# Antibody Fv designs against a Eubacteriales HTH araC/xylS-type domain-containing protein

Target sequence: MPREKEAYRDNLEALKSFLHGKYKDNRHLMTIKDVCEYLGRSFDYVQKHYNIDKKGISIETFARNLS

Starting Fv, with heavy (HC) and light (LC) chains each numbered sequentially: VH: QVQLPESGPRLVKPSETLSLTCSVSGEKIKDAIADWTWIRQHPGKGLEWIGNIDYFLDPSYSPSLKTRLTISIDTSKNQFYLRLNSATAADTAVYYCARGDTNYYSSSPDNDGIAVWGQGTTVTVSS VL: DIVMTQSPLSLPVTPGEPASISCRSSQSLQDEYGVNLLDWYLQKPGQSPQLLIYLASNRDSGVPDRFSGSGSGTYFTLKISRVEAEDVGVYYCMQHSETPHTFGQGTKVEIK

All structures and binding effects were computed, not measured.

## HC p.Phe56Pro

HC Phe56, in CDR-H2, packed against target Ile32, Phe43, Asp53 and Lys54. With proline in place, the target was predicted to be engaged far worse than by the starting design. No reliable pose emerged. Proline probably could not cover the surface that the aromatic ring had, and may also have strained the loop.

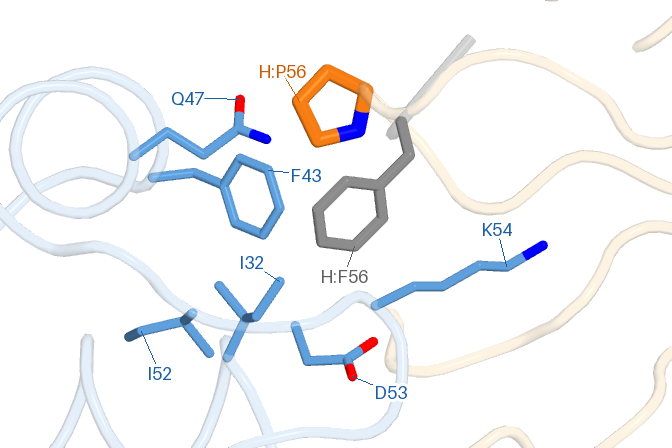
HC p.Phe56Pro near target Ile32, Phe43, Asp53 and Lys54, with the old side chain gray, the new one orange and target residues blue. Each close-up shows one of several predicted models, with close polar atoms joined by dashes; the text follows the consensus of the predictions, so the two can differ.

## HC p.Asp101Asn/p.Tyr105Gln/p.Ser106Met

In CDR-H3, HC Asp101 formed a salt bridge with target Lys33, HC Tyr105 rested on target Lys54, and HC Ser106 grazed target Thr31 and Lys33. Predicted affinity stayed roughly put, and the starting design remained the running best. Asn101 made no lasting contact and Gln105 only faint ones, while Met106 packed against target Leu29 and Thr31. Either the new packing offset the losses, or the lost contacts mattered little.

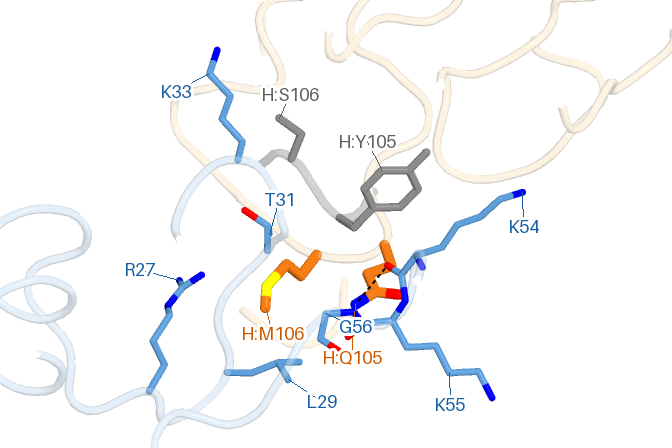
HC p.Tyr105Gln/p.Ser106Met near target Leu29, Thr31, Lys33 and Lys54.

## HC p.Tyr55Pro/p.Ser108Arg / LC p.Asn36Ser

HC Tyr55 (CDR-H2) lay against target Ile32 and Phe43, HC Ser108 (CDR-H3) met target Tyr23, and LC Asn36 (CDR-L1) had no consistent contact. The predicted outcome was a gain, making this design the running best.

HC Pro55 kept the contact with target Phe43, and LC Ser36 stayed clear of the target. HC Arg108 bridged to target Asp34 and Glu37 and packed against Tyr23, Lys22 and Lys33, bringing its charge close to both lysines. HC Pro109 lost its contact with target Tyr23. No single substitution could be credited.

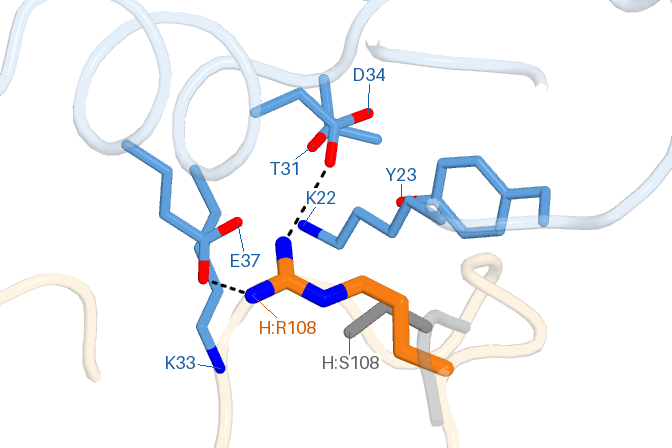
HC p.Ser108Arg near target Lys22, Tyr23, Lys33, Asp34 and Glu37.

## HC p.Pro55Trp/p.Asp101Glu/p.Asn103Trp

HC Pro55 sat on target Phe43, HC Asp101 paired with target Lys33, and HC Asn103 (CDR-H3) had no regular partner. Modelled engagement was far worse than for the running best, and the complex could not be placed reliably. Crowding by either tryptophan was plausible, though the longer acid could also have contributed.

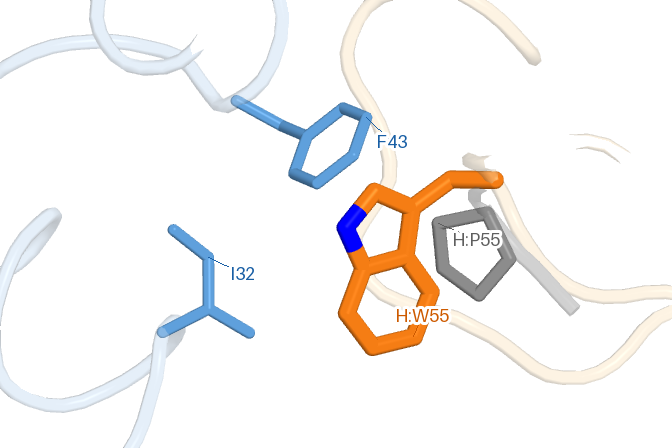
HC p.Pro55Trp, laid onto the earlier design's pose, near target Ile32 and Phe43.

## HC p.Arg108Ser

HC Arg108 lay among target Lys22, Tyr23 and Lys33, with salt bridges to Asp34 and Glu37. On the return to serine, expected affinity increased, and this design became the running best.

Ser108 only brushed target Lys22 and Tyr23, but HC Pro109 now packed against both. Repulsion from the lysines and displacement of the proline had probably cost more than arginine's salt bridges earned. The earlier gain thus appeared to come from HC Pro55, LC Ser36 or both, which were retained.

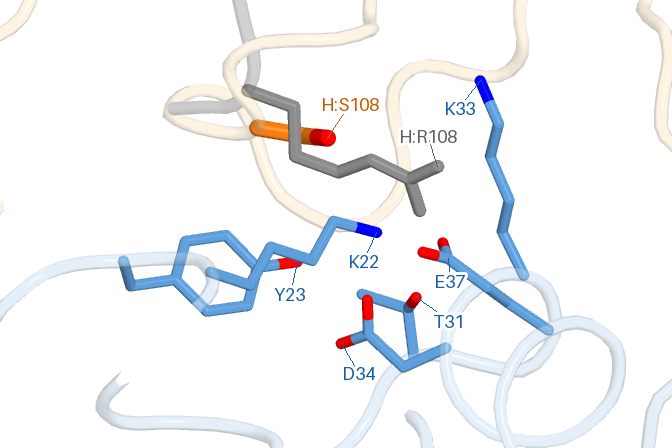
HC p.Arg108Ser near target Lys22, Tyr23, Lys33, Asp34 and Glu37.

## HC p.Phe56Tyr

HC Phe56 covered target Ile32, Phe43, Asp53 and Lys54. Against the running best, the computed outcome was a gain, and tyrosine was carried forward. It gave up target Ile32, kept the other contacts and hydrogen-bonded to the backbone of target Ile52. The hydroxyl probably added a polar anchor while the ring preserved most of the packing.

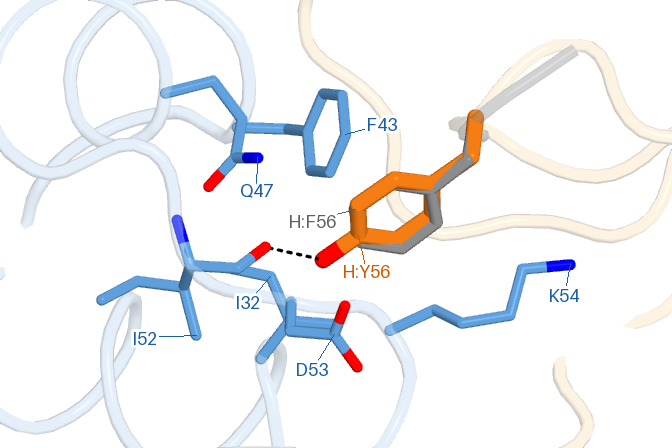
HC p.Phe56Tyr near target Ile32, Phe43, Ile52, Asp53 and Lys54.

## HC p.Asp31Ala/p.Asp58Gly

HC Asp31 (CDR-H1) packed against target Ser42 and shared a backbone hydrogen bond with target Phe43, close to the like-charged target Asp44. HC Asp58 (CDR-H2) leaned on target Lys54 and formed a salt bridge with it.

The target was predicted to be engaged far worse than by the running best, with no dependable pose. Alanine could in principle keep a backbone bond and would ease repulsion, so the lost salt bridge or a looser CDR-H2 was suspected, though neither substitution was tested alone.

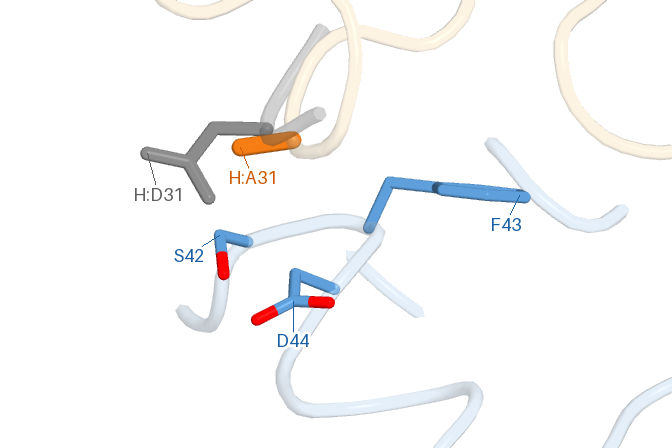
HC p.Asp31Ala, laid onto the earlier design's pose, near target Ser42, Phe43 and Asp44.

## HC p.Ile33Lys/p.Asp54Tyr/p.Tyr104Glu

HC Ile33 (CDR-H1) nestled against target Ile32, Lys33, Cys36 and Phe43. HC Asp54 (CDR-H2) paired with target Lys54, and HC Tyr104 (CDR-H3) touched target Ile32. Predicted affinity decreased sharply, and no trustworthy pose was found. The design put charges against a largely hydrophobic patch and removed a salt bridge, and any of these changes might have been responsible.

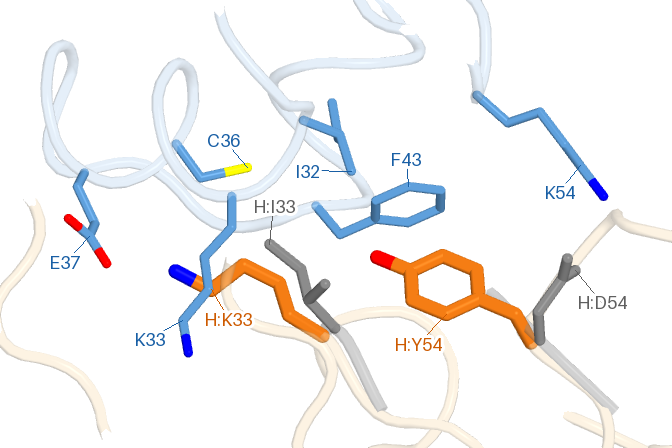
HC p.Ile33Lys/p.Asp54Tyr, laid onto the earlier design's pose, near target Ile32, Lys33, Cys36, Phe43 and Lys54.

## HC p.Tyr105Gly

In the running best, HC Tyr105 lay across target Leu29, Thr31 and Lys55 and hydrogen-bonded to the Lys55 backbone. The predicted outcome was a wash, and tyrosine stayed. Glycine made no persistent contact, and HC Asp58 stopped packing against target Lys54. The contacts did not explain this tolerance, but together with the earlier glutamine design it suggested that the ring contributed little overall.

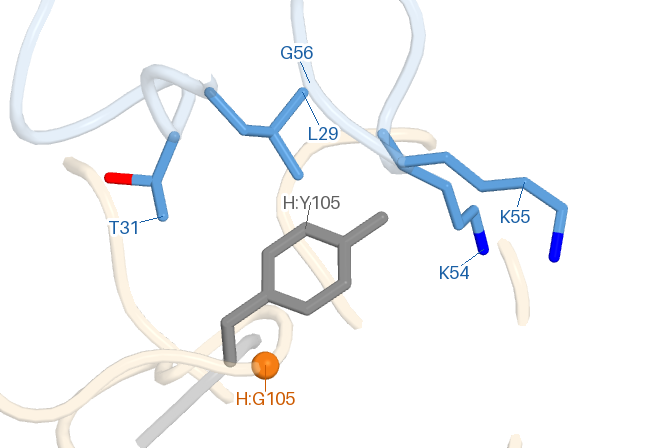
HC p.Tyr105Gly near target Leu29, Thr31, Lys54 and Lys55.

## HC p.Pro55Phe

HC Pro55 contacted target Phe43. With phenylalanine in place, modelled engagement was far worse than for the running best.

Phe55 reached more of the target, touching Ile32, Phe43 and Lys54. However, HC Lys30 and Asp31 lost their backbone hydrogen bonds to target Asp44 and Phe43, respectively, and Asp31 left target Ser42. A bulky ring here probably kept CDR-H1 from seating, which also fitted the results with tyrosine and tryptophan.

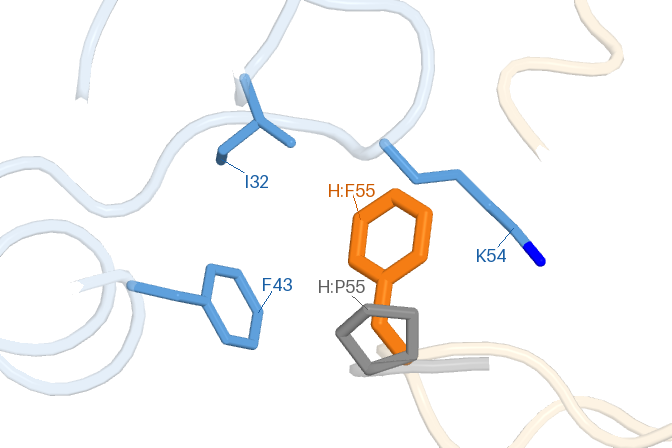
HC p.Pro55Phe near target Ile32, Phe43 and Lys54.

## HC p.Asp54Glu / LC p.Tyr33Trp

HC Asp54 made a salt bridge with target Lys54, and LC Tyr33 (CDR-L1) rested against target Arg27. Expected affinity fell steeply, and the binding mode was unresolved. Both substitutions kept the chemical class but added size, so a tight geometric requirement at one or both sites was possible.

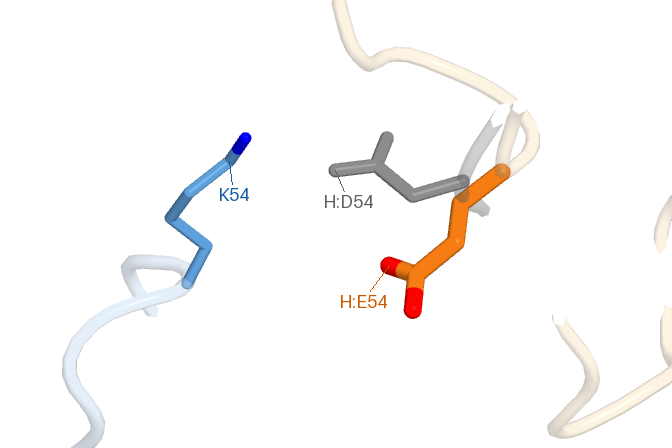
HC p.Asp54Glu, laid onto the earlier design's pose, near target Lys54.

## HC p.Tyr56Ile

HC Tyr56 packed against target Phe43, Asp53 and Lys54 and bonded to the Ile52 backbone. Relative to the running best, the computed outcome was a large loss, without a credible pose. Hydrophobicity alone seemed insufficient, since branched isoleucine has neither the flat face nor the hydroxyl of tyrosine.

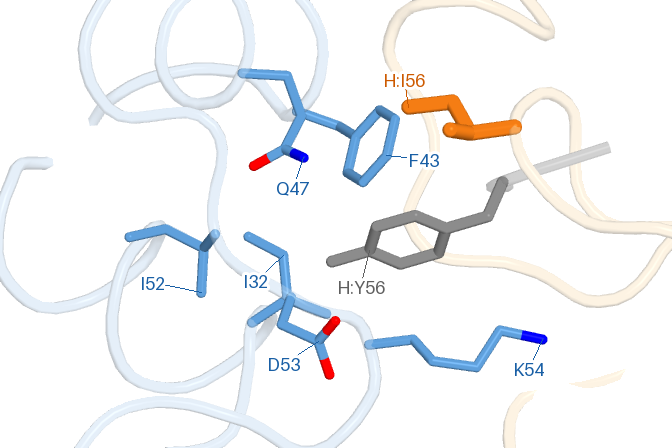
HC p.Tyr56Ile, laid onto the earlier design's pose, near target Phe43, Ile52, Asp53 and Lys54.

## HC p.Asp31Val/p.Pro55Phe/p.Asn103Trp

HC Asp31 met target Ser42 and the Phe43 backbone, HC Pro55 sat on target Phe43, and HC Asn103 skimmed target Thr31 and Lys33. The target was predicted to be engaged far worse than by the running best.

Phe55 packed against target Ile32 and Phe43, while Val31 and Trp103 made only glancing contacts. HC Lys30 lost its backbone bond and salt bridge to target Asp44, and HC Ile33 left target Cys36. CDR-H1 had loosened as it did with Phe55 alone, so that substitution could have accounted for the loss.

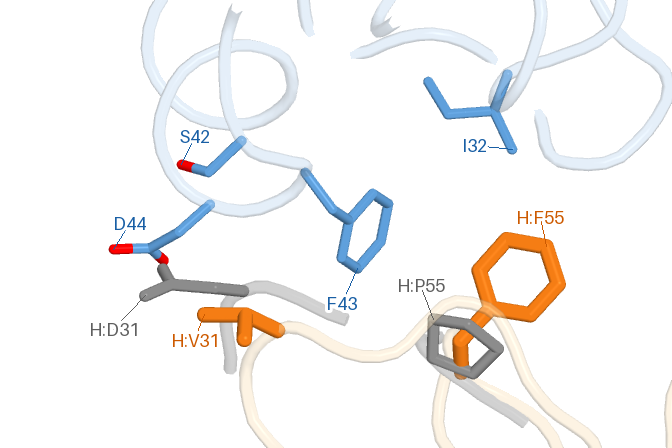
HC p.Asp31Val/p.Pro55Phe near target Ile32, Ser42, Phe43 and Asp44.

## HC p.Tyr56Ser

HC Tyr56 set its ring against target Phe43, Asp53 and Lys54 while bonding to the Ile52 backbone. With serine, predicted affinity decreased greatly, and no pose could be trusted. Serine kept a hydroxyl but was probably too short to reach that backbone or replace the ring's packing.

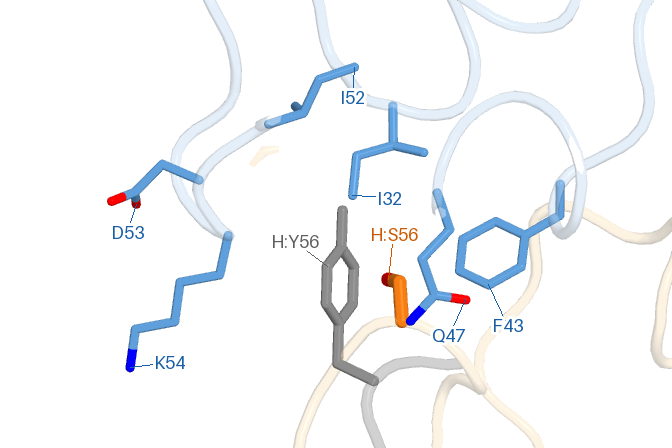
HC p.Tyr56Ser near target Phe43, Ile52, Asp53 and Lys54.

## HC p.Asp54Arg/p.Asp112Ser / LC p.Tyr33Trp

HC Asp54 paired with target Lys54, HC Asp112 (CDR-H3) had no stable contact, and LC Tyr33 lay on target Arg27. The modelled outcome was a heavy loss against the running best, with the pose left uncertain. Arginine would be expected to repel target Lys54. However, LC Trp33 was also in the similarly poor HC Glu54 design and could have explained both results.

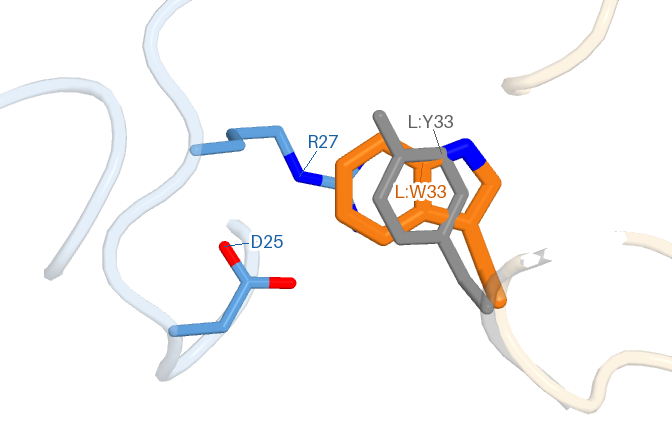
LC p.Tyr33Trp, laid onto the earlier design's pose, near target Asp25 and Arg27.

## HC p.Ile33Val/p.Ser108Tyr

HC Ile33 contacted target Ile32, Lys33, Cys36 and Phe43, while HC Ser108 brushed target Lys22 and Tyr23. With both substitutions in place, predicted engagement was better, and this design became the running best.

Val33 kept only target Lys33 and Phe43, and Tyr108 just grazed target Tyr23. HC Asp110 lost its salt bridge to target Lys33 and came near the like-charged target Asp34. These contacts did not explain the gain, and neither substitution was isolated.

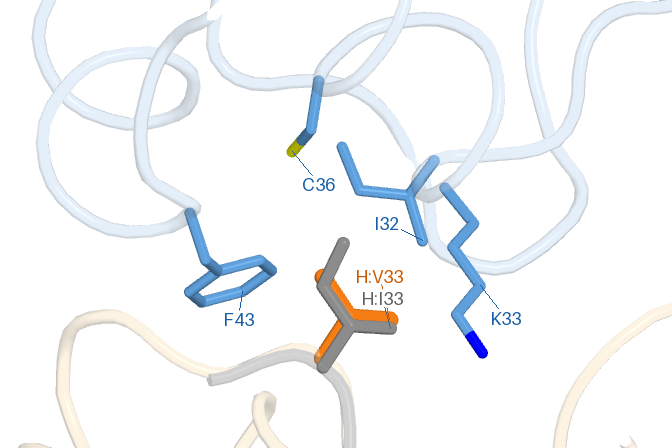
HC p.Ile33Val near target Ile32, Lys33, Cys36 and Phe43.

## HC p.Ser107Val

HC Ser107 (CDR-H3) packed against target Tyr23 and hydrogen-bonded to target Arg27. With valine, expected affinity decreased, and serine stayed. Val107 kept the packing but could not make the hydrogen bond, and HC Tyr105 came away from target Leu29 and Lys55. Since that tyrosine had seemed dispensable, the missing bond or a shifted loop was the likelier cause.

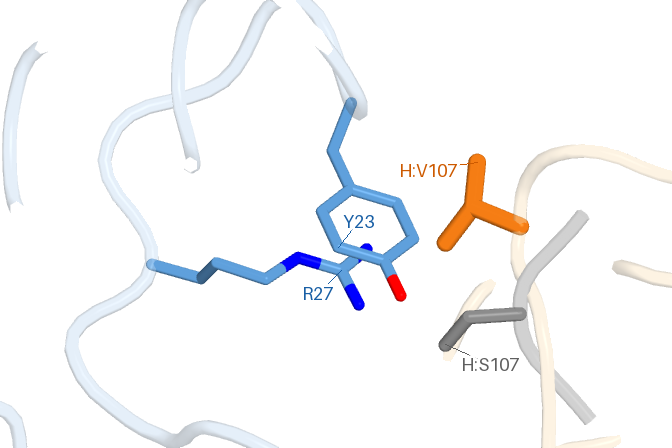
HC p.Ser107Val near target Tyr23 and Arg27.

## HC p.Tyr56Lys

HC Tyr56 still contacted target Phe43, Asp53, Lys54 and the Ile52 backbone. Compared with the running best, the predicted outcome was a large loss, and no convincing pose formed. Like the other non-aromatic replacements, lysine probably failed to reproduce the ring's packing, and its charge may also have clashed with target Lys54.

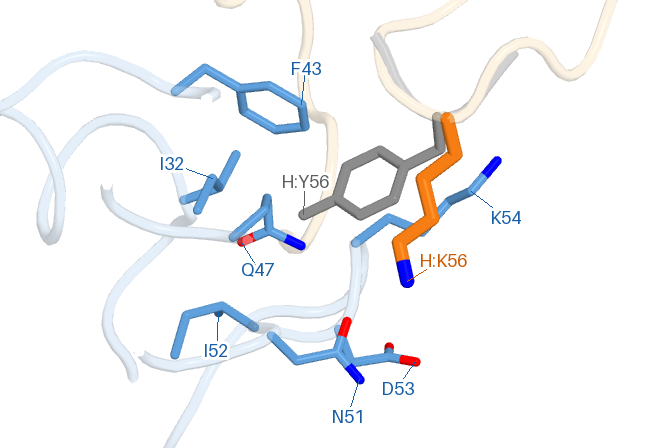
HC p.Tyr56Lys, laid onto the earlier design's pose, near target Phe43, Ile52, Asp53 and Lys54.

## Overall best design

The best design carried HC p.Ile33Val/p.Tyr55Pro/p.Phe56Tyr/p.Ser108Tyr / LC p.Asn36Ser. It was predicted to bind far better than the starting design, and its interface was modelled with confidence.

Final sequence: VH: QVQLPESGPRLVKPSETLSLTCSVSGEKIKDAVADWTWIRQHPGKGLEWIGNIDPYLDPSYSPSLKTRLTISIDTSKNQFYLRLNSATAADTAVYYCARGDTNYYSSYPDNDGIAVWGQGTTVTVSS VL: DIVMTQSPLSLPVTPGEPASISCRSSQSLQDEYGVSLLDWYLQKPGQSPQLLIYLASNRDSGVPDRFSGSGSGTYFTLKISRVEAEDVGVYYCMQHSETPHTFGQGTKVEIK

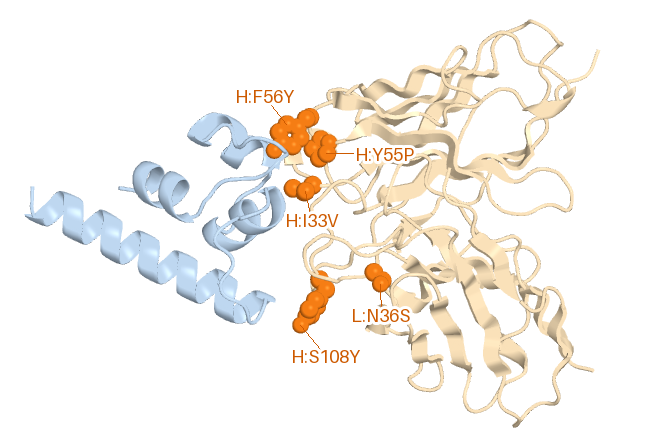
The whole final complex, with the target pale blue, the binder pale orange and side chains that differ from the start as orange spheres.

## What the predictions favored

The clearest preferences lay around target Phe43 and Ile52 to Lys54. The predictions favored an aromatic ring at HC 56, ideally tyrosine with its bond to the target Ile52 backbone. They favored compact proline at HC 55, which apparently let HC Lys30 and Asp31 form backbone bonds with target Asp44 and Phe43.

Less certain, because these positions changed only in combination, were preferences for valine or isoleucine at HC 33, for HC Asp54 and Asp58 against target Lys54, and for HC Tyr104 and LC Tyr33 against target Ile32 and Arg27, respectively.

In CDR-H3, the predictions favored serine at HC 107 to bond with target Arg27, and an uncharged residue at HC 108 that let HC Pro109 meet target Lys22 and Tyr23. HC 105 was tolerant. The changes to avoid were non-aromatic residues at HC 56, bulky rings at HC 55, valine at HC 107 and arginine at HC 108, even where a larger side chain made more contacts of its own.